# Nanobody variants against a DsrE/DsrF-like family protein from Bacillota

Target, the DsrE/DsrF-like protein: MKVLFHVVELDKWEATLSNARDILQNDDDAVIEVIVMSKAASLFGGYSGYNFEGLFGNPRIRFTIGETALQENNLDKNMLPNGIFIEKSAITKMARLQNEGYAYIRL

Starting nanobody (VHH), numbered sequentially along the chain: EVQLVESGGGLVQPGRSLTLSCAASGFTVSTDLMGWYRQAPGKQRELVAAIRGDFTFYADSVKGRFTISRDNAKNSIYLQMNSLRPEDTALYYCAAIVERRGVKVYWGQGTQVTVSS

The predicted pose of the binder on its target:
């Protein structure tokens, strides 16, 4: 199973992690891409105050931010936590993943 | 064909050490994301440690006691487990996320670690 979570709203973060964990627990072959855009990208400004529920660093889930969202949130790519993926174009990545058979989910 | 073969498990006393090995074939470990997971009886499989390039990650329960490493020449990853506790008793799995024709998860068969006096 291949799943793409599109996170645009900061208040959807906890629900996204909860559902991602559920998928990983129910399908050992599952891989997840979490693409964070807009104001939700502020989550990557540091670890303080945000719980990744042990999913950060998990090989089966990737946390990805687009360069546009970095600029919109005044984030420097050098300030991102190690292990976060950066895409030149988040929208292109989402389209490419869906063409590769990723199920799209926006909560 | 991608294969992962774990070894190095066994029965040990609390406070002792073990080194787990995972030999990979069918892909190169130097660039792919790999990790160690464990499953204790009656519990869900949980991430223990992960490695990709120079990035490493550890579950809070093992930080400071366990070390993941990679040997590119042997196409292998390792888990050095120090100061073992009874709660570390589990079946330990090696996993790899390989991107060849799409992304796929590969699992080893597991190696048992039992920590008991």
């Amino acid at each position: 199973m291949k799943v793409l979570f599109h996170v645009v709203e900061l208040d959807k973060w906890e629900a996204t992690l909860s559902n991602a964990r559920d998928i990983l627990q129910n399908d050992d072959d599952a891989v997840i891409e979490v693409i964070v855009m807009s104001k939700a990208a502020s989550l990557f400004g540091g670890y303080s105050g945000y719980n990744f529920e042990g999913l950060f660093g998990n090989p089966r889930i990737r946390f990805t931010i687009g360069e546009t969202a970095l600029q919109e949130n005044n984030l420097d790519k050098n300030m991102l936590p190690n292990g976060i993926f950066i895409e030149k174009s988040a929208i292109t990545k989402m389209a490419r993943l869906q063409n590769e058979g990723y199920a799209y989910i926006r909560l | 064909e991608v294969q992962l073969v774990e070894s190095g498990g066994g029965l040990v006393q609390p406070g002792r050490s073990l080194t787990l090995s995972c030999a990979a074939s069918g892909f190169t470990v130097s660039t792919d994301l790999m990790g160690w997971y464990r499953q204790a009886p009656g519990k869900q499989r949980e991430l223990v440690a992960a490695i990709r390039g120079d990035f490493t990650f550890y579950a809070d329960s093992v930080k400071g006691r366990f070390t993941i490493s990679r040997d590119n020449a042997k196409n292998s990853i390792y888990l050095q487990m120090n100061s073992l506790r009874p709660e570390d008793t589990a079946l330990y799995y090696c996993a790899a996320i390989v991107e060849r024709r799409g992304v796929k998860v590969y699992w080893g068969q597991g190696t048992q670690v039992t920590v008991s006096s």

All structures and binding outcomes described here are computational predictions, not measurements.

## 1. L33Q

With L33Q in the binder's CDR1, predicted binding is improved over the starting design. Leucine and glutamine both rest against target P59, while binder Y37 loses its contact with that proline. The position evidently does not need a hydrophobic side chain, though the contacts do not explain the gain. This variant becomes the parent.

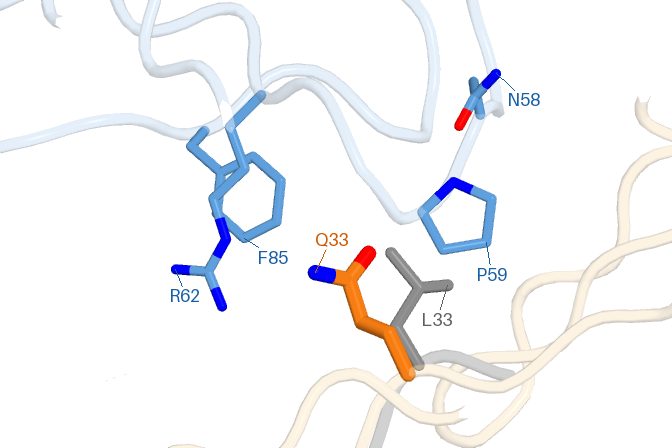
L33Q near target N58, P59, R62 and F85, with the old side chain in gray, the new one in orange and target residues in blue. The close-ups each come from a single predicted structure, whose polar contacts are dashed; the discussion ignores those that don't recur across predictions.

## 2. A50W/E99W

Predicted affinity falls sharply with A50W/E99W, in CDR2 and CDR3. Binder W50 still meets target P59, but with far more bulk than alanine. W99 gives up a salt bridge to target R62, instead lying against R60 and R62 and hydrogen bonding to the P59 backbone. Binder Y37 and Q44 lose their hydrogen bonds to target N58 and Q25, suggesting that one or both rings shift the interface. The parent is kept.

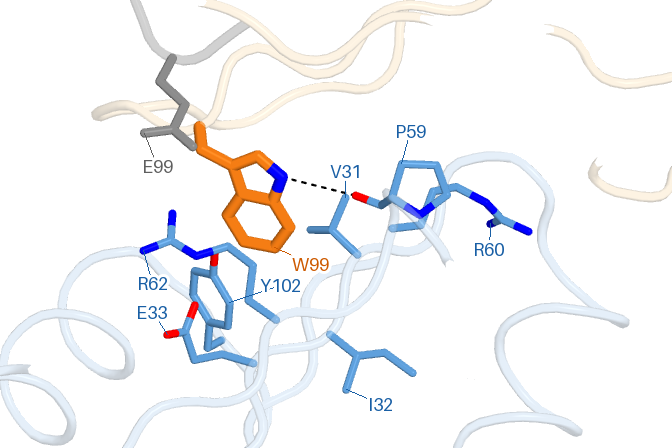
E99W near target P59, R60 and R62, with the old binder laid onto the new pose.

## 3. R101G/V103A

The CDR3 pair R101G/V103A is predicted to be advantageous. Binder R101 has no stable partner, whereas G101 forms a backbone hydrogen bond to target K2. Binder A103 keeps valine's contact with target V31 and adds a backbone hydrogen bond to target Y102. Smaller side chains may let the loop's main chain approach the target, although neither mutation can be credited alone. Both join L33Q in the parent.

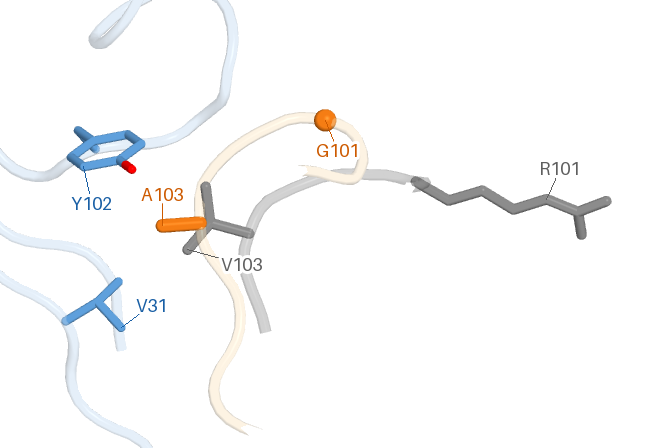
R101G/V103A, with target V31 and Y102.

## 4. A50K/F55L/G101D

Computed binding goes down steeply for A50K/F55L/G101D, and the parent stands. The variant cannot be placed reliably on the target, so only the old contacts are informative. Binder A50 touches target P59, F55 in CDR2 covers target F56, G57, N82 and G83, and G101 bonds to target K2. A long, charged lysine against the proline is a plausible problem, but the three effects cannot be separated.

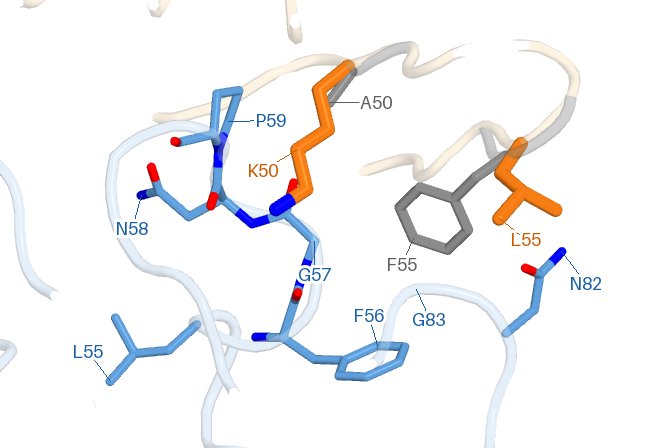
A50K and F55L near target F56, G57, P59 and N82, with the variant laid onto the parent's pose.

## 5. Q33A

Q33A leaves predicted binding essentially unchanged. Alanine reaches target P59 just as glutamine does, which suggests that a methyl group is enough at this CDR1 position and the amide contributes little. With no clear gain, the parent retains Q33.

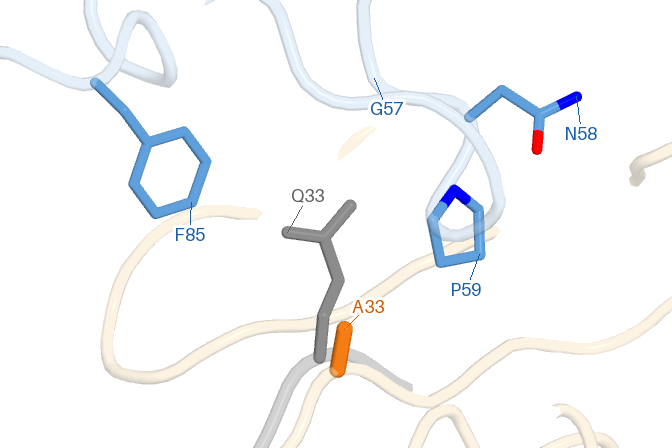
Q33A beside target G57, N58, P59 and F85.

## 6. A50H/G101Y

A50H/G101Y is predicted to be highly damaging and is not carried forward. No dependable model of the complex emerges. Both mutations put rings where the parent has very small residues, one facing target P59 and the other bonding through its backbone to target K2. Crowding at either site could account for the loss.

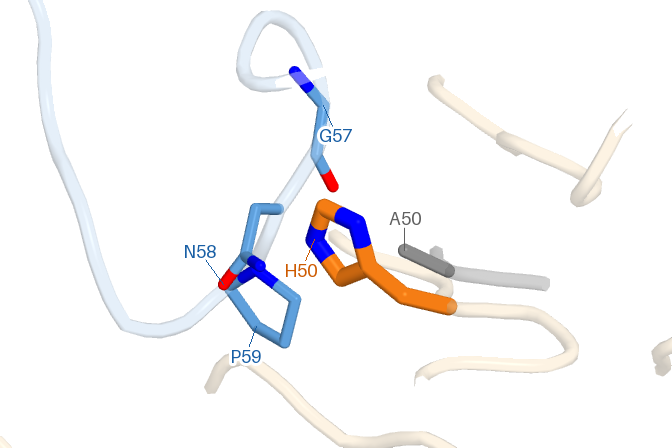
A50H beside target G57, N58 and P59.

## 7. Q33R/F57Y/E99T

Predicted binding is reduced by Q33R/F57Y/E99T, which alters all three CDRs. Binder R33 gains a hydrogen bond to the backbone of target P59 but brings a positive charge close to target R62. Meanwhile, binder T99 cannot keep glutamate's salt bridge to that arginine, so the charge balance there probably worsens. Binder Y57 touches target G57 as phenylalanine does, and the CDR3 backbone bonds to target K2 and Y102 disappear. The parent stays.

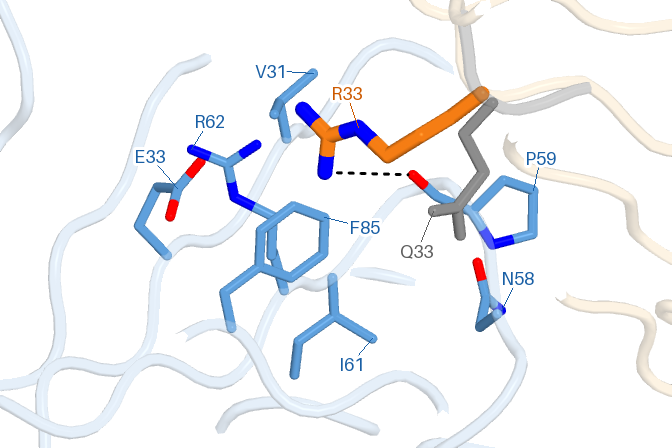
Q33R near target P59, I61 and R62.

## 8. Q33W/F57N/V105N

With Q33W/F57N/V105N, predicted affinity falls far below the parent's, and the mutations are dropped. The binder's placement is too uncertain to give new contacts. In the parent, F57 lies against target G57, and V105 in CDR3 against target D29 and R60. Asparagine may replace these nonpolar surfaces poorly, and tryptophan may be too large beside target P59.

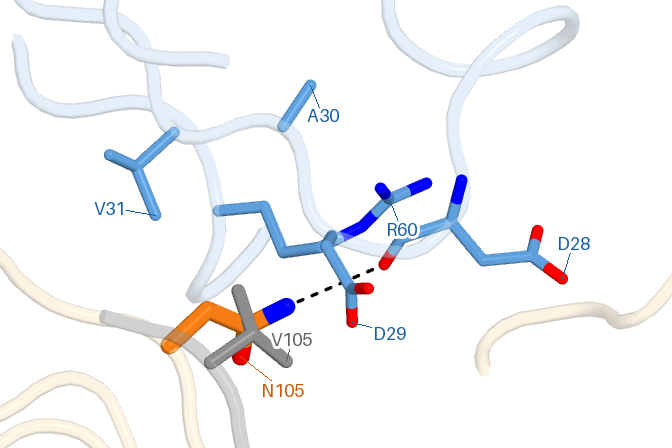
V105N near target D28, D29 and R60.

## 9. F57I/I97R

F57I/I97R greatly reduces predicted binding, leaving no trustworthy bound structure. The parent's I97, in CDR3, nestles against target P59 and R60. An arginine there would bring positive charge toward a surface already carrying R60 and R62, a likely penalty, although F57I may also contribute. Neither mutation is kept.

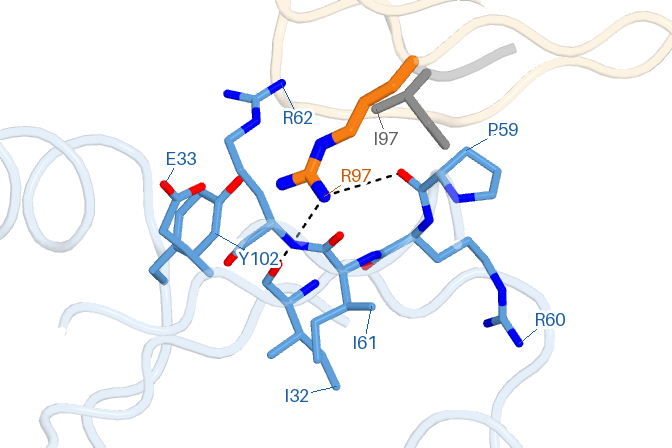
I97R among target P59, R60, I61 and R62.

## 10. Q33A/F55L/F57L

Predicted affinity rises with Q33A/F55L/F57L, which becomes the parent. Binder A33 stays against target P59. In CDR2, L55 holds target F56 and G57 but releases N82 and G83, while L57 touches target N58 as well as G57.

The framework adjusts too. Binder Y37 switches its hydrogen bond from target N58 to R60, R45 settles against target D28, and W107 gains a hydrogen bond to target D29. Since Q33A alone is neutral, the leucine pair is the likelier source of the gain, perhaps by letting the binder seat better. F55L also appears in variant 4, so its effect is hard to read apart from its companions.

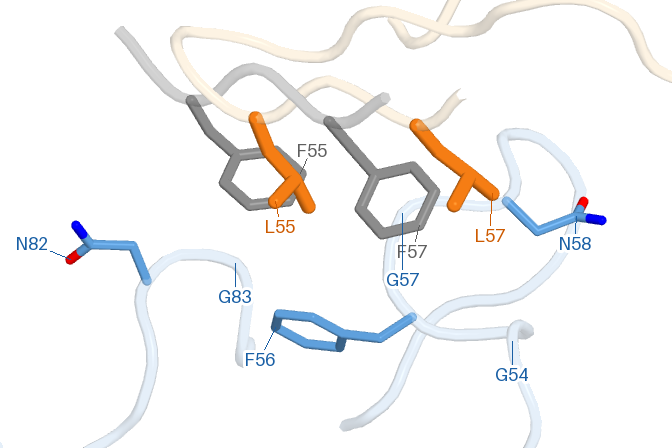
F55L and F57L near target F56, G57, N58, N82 and G83.

## 11. L57R/I97L/G101R

Computed binding goes down markedly with L57R/I97L/G101R. Binder R57 contacts target F56 and G57 and hydrogen bonds to the N82 backbone, but CDR3 loses its hold in two places: L97 leaves target P59 and R60 for V31, and R101 lacks glycine's bond to target K2. The bond from binder Y37 to target R60 also goes. The new contacts apparently cannot make up for these losses, and the parent is retained.

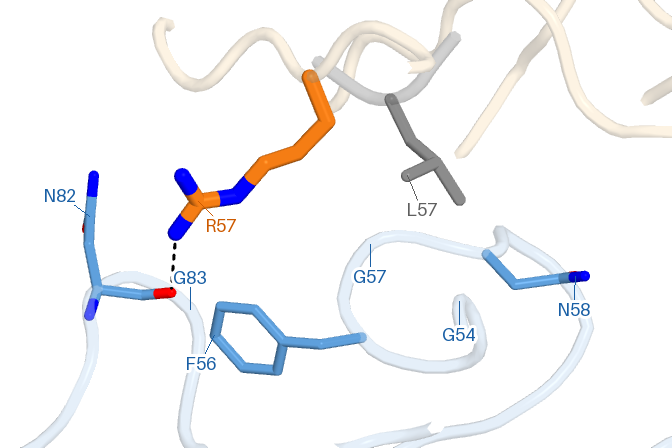
L57R near target F56, G57, N58 and N82.

## 12. M34I/I97T

M34I/I97T is predicted to be damaging and is set aside. Binder residue 34, in CDR1, only grazes target P59 with either side chain. T97 touches target V31 and hydrogen bonds to the P59 backbone, but lacks isoleucine's packing against P59 and R60. The backbone bonds from binder G101 and G102 to target K2 and E100 are also lost. The contacts point toward I97T, though it is not tested alone.

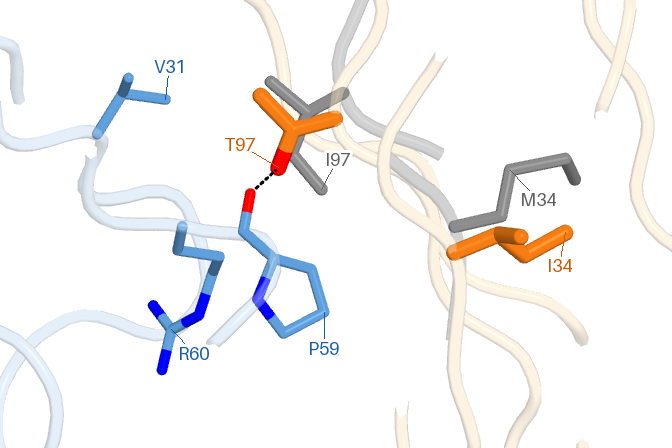
M34I/I97T with target V31, P59 and R60.

## 13. A103E

The single CDR3 mutation A103E makes predicted affinity fall sharply. The glutamate keeps contact with target V31, forms a salt bridge with R62 and hydrogen bonds to Y102. However, it also sits near the negative charge of target E33, and the neighboring backbone bonds to target K2 and E100 vanish. Repulsion and a disturbed loop probably cost more than the salt bridge returns. The parent keeps A103.

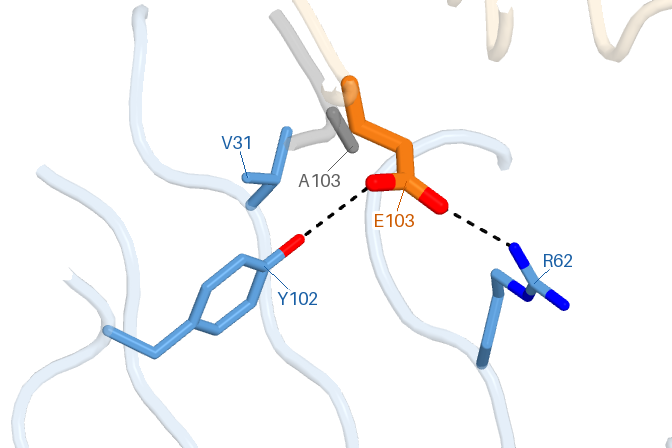
A103E beside target V31, R62 and Y102.

## 14. R52N/L55M

Predicted binding is reduced with the CDR2 pair R52N/L55M. The long side chain of binder R52 lies against target F85, which the shorter asparagine scarcely reaches. Binder M55 contacts target N82 and G83 in place of F56 and G57. Binder L57 also loses target N58, and Y37 its bond to target R60. Either mutation may loosen the fit around this target loop, and neither enters the parent.

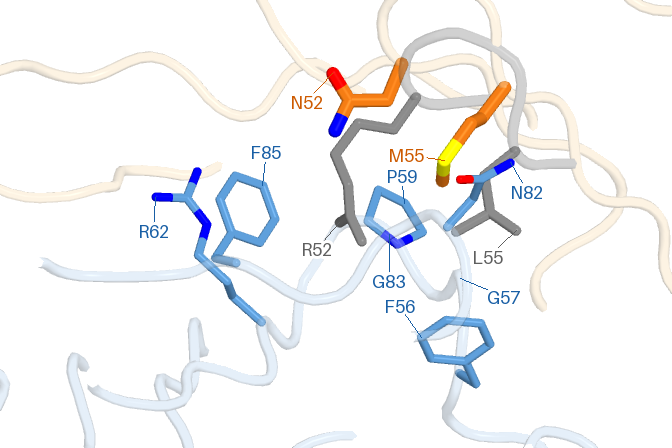
R52N/L55M near target F56, G57, N82, G83 and F85.

## 15. G101I

Computed binding goes down with G101I alone. Isoleucine gains a contact with target E100 but loses the backbone hydrogen bond to target K2, which arginine at this position also lacks. Glycine can adopt backbone angles that other residues disfavor, and this may be what lets CDR3 make the bond. G101 remains in the parent.

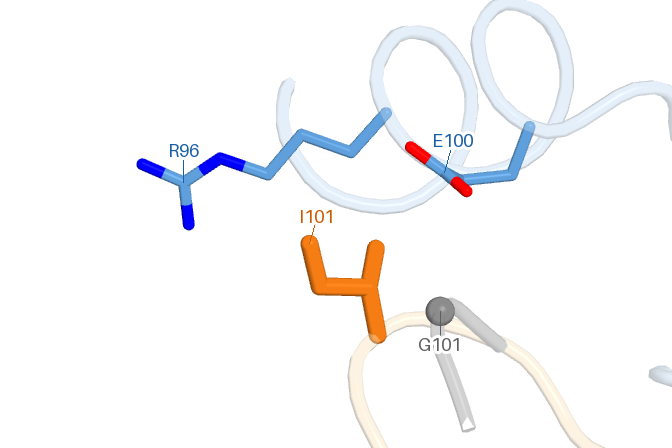
G101I near target R96 and E100, with the old binder laid onto the new pose.

## 16. L57F/I97F/G101K

L57F/I97F/G101K is predicted to be severely damaging. Binder F57 touches target F56 and G57, but no longer N58. F97 spreads over target V31, P59 and R62 while losing R60, and K101 finds no lasting partner. As in variant 11, the binder gives up both the bond to target K2 and the bond from its Y37 to target R60, which may explain the similar result. The parent is unchanged.

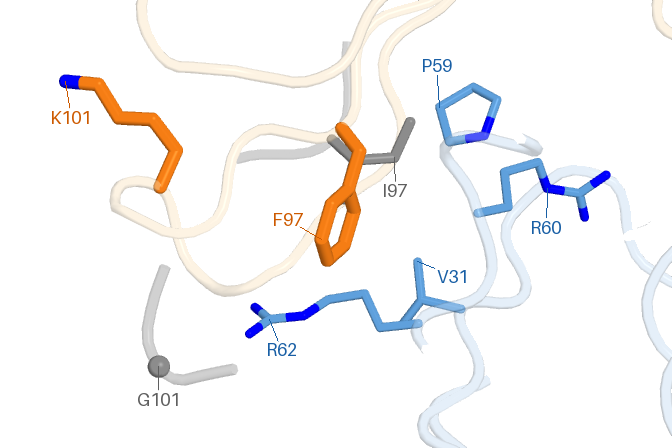
I97F and G101K, with target V31, P59, R60 and R62.

## 17. R52Y/I97L/A103P

For R52Y/I97L/A103P, predicted binding is strongly reduced. Binder Y52 preserves the contact with target F85, but L97 again moves from target P59 and R60 to V31, hinting that isoleucine's shape matters as well as its hydrophobicity. Binder P103 touches target V31 and Y102 without alanine's backbone hydrogen bond, possibly because proline has no backbone NH and restricts the loop. All three mutations are discarded.

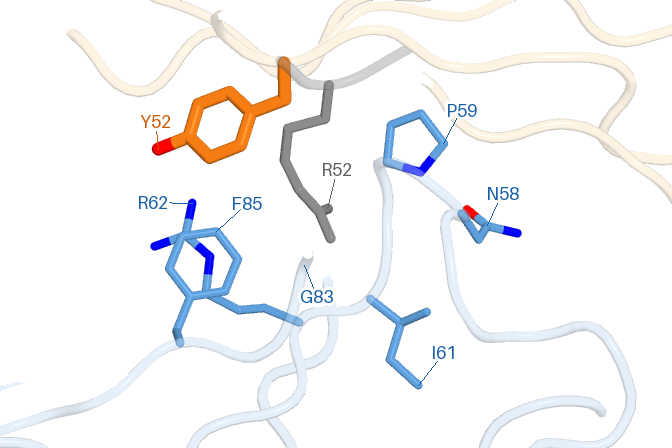
R52Y near target P59, G83 and F85.

## 18. R52M/L57S/V105W

Predicted affinity falls steeply with R52M/L57S/V105W, so the parent holds. The complex is too uncertain for contacts to explain the result. Serine may be too small to cover target G57 and N58, tryptophan may crowd target D29 and R60, and methionine may fit differently against target F85.

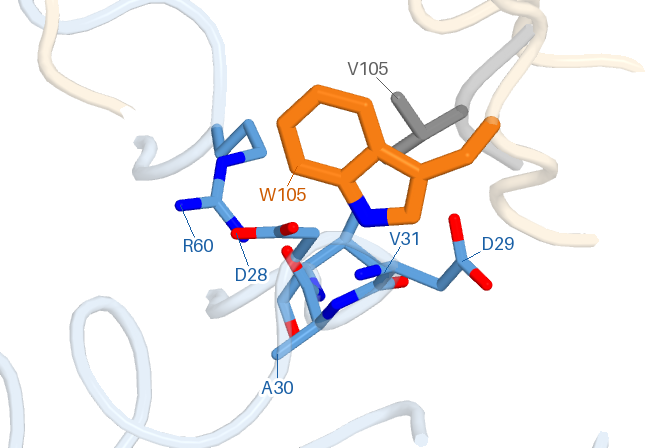
V105W near target D28, D29 and R60, with the variant laid onto the parent's pose.

## 19. A50I

On its own, A50I sends computed binding far down and is not adopted. The binder no longer has a well-defined position on the target. Alanine's methyl group directly faces target P59, and there is probably no room for a branched side chain, even a nonpolar one. This fits the large losses in the variants carrying W, K or H at binder position 50, although those also have other mutations.

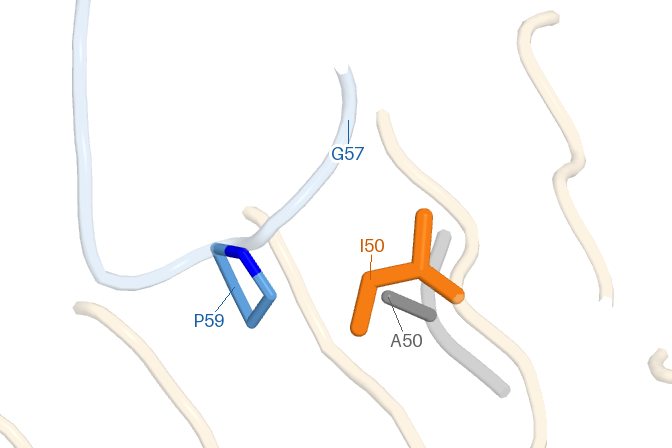
A50I beside target G57 and P59.

## What this target wants from a binder

The best design is variant 10, which carries L33A/F55L/F57L/R101G/V103A relative to the start. Its predicted binding is greatly improved, and its interface is modelled with confidence.

Final sequence: EVQLVESGGGLVQPGRSLTLSCAASGFTVSTDAMGWYRQAPGKQRELVAAIRGDLTLYADSVKGRFTISRDNAKNSIYLQMNSLRPEDTALYYCAAIVERGGAKVYWGQGTQVTVSS

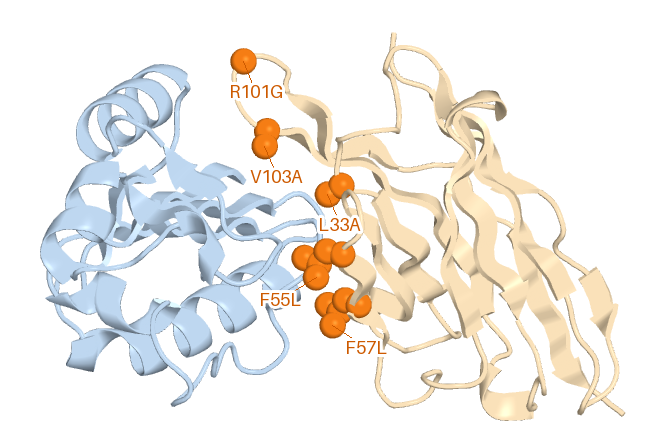
The final complex, with the target in pale blue, the binder in pale orange and side chains that differ from the start as orange spheres.

The predictions favor a close fit around the target loop from F56 to R60. Binder A33, Y37, L47, A50 and I97 surround target P59. Alanine is favored at position 50, while 33 accepts alanine or glutamine. Isoleucine appears best at 97, though its replacements all come with other mutations. Alongside these, leucines at 55 and 57 are favored as a pair over phenylalanines, and a long side chain at 52 reaches target F85.

In CDR3, the predictions favor glycine at 101 and alanine at 103, with the backbone of residues 101 to 103 hydrogen bonding to target K2, E100 and Y102. Binder V105 adds compact packing against target D29 and R60. The framework supplies polar contacts from Y37 to target R60, R45 to target D28 and W107 to target D29, although no mutation tests these three directly.

The clearest things to avoid are added bulk at binder position 50, a large residue at 101 and glutamate at 103. Combined mutations also argue, less directly, against positive charge near target R60 and R62. In these models, a new salt bridge or hydrogen bond does not compensate when the packing around target P59 or the CDR3 backbone bonds are lost.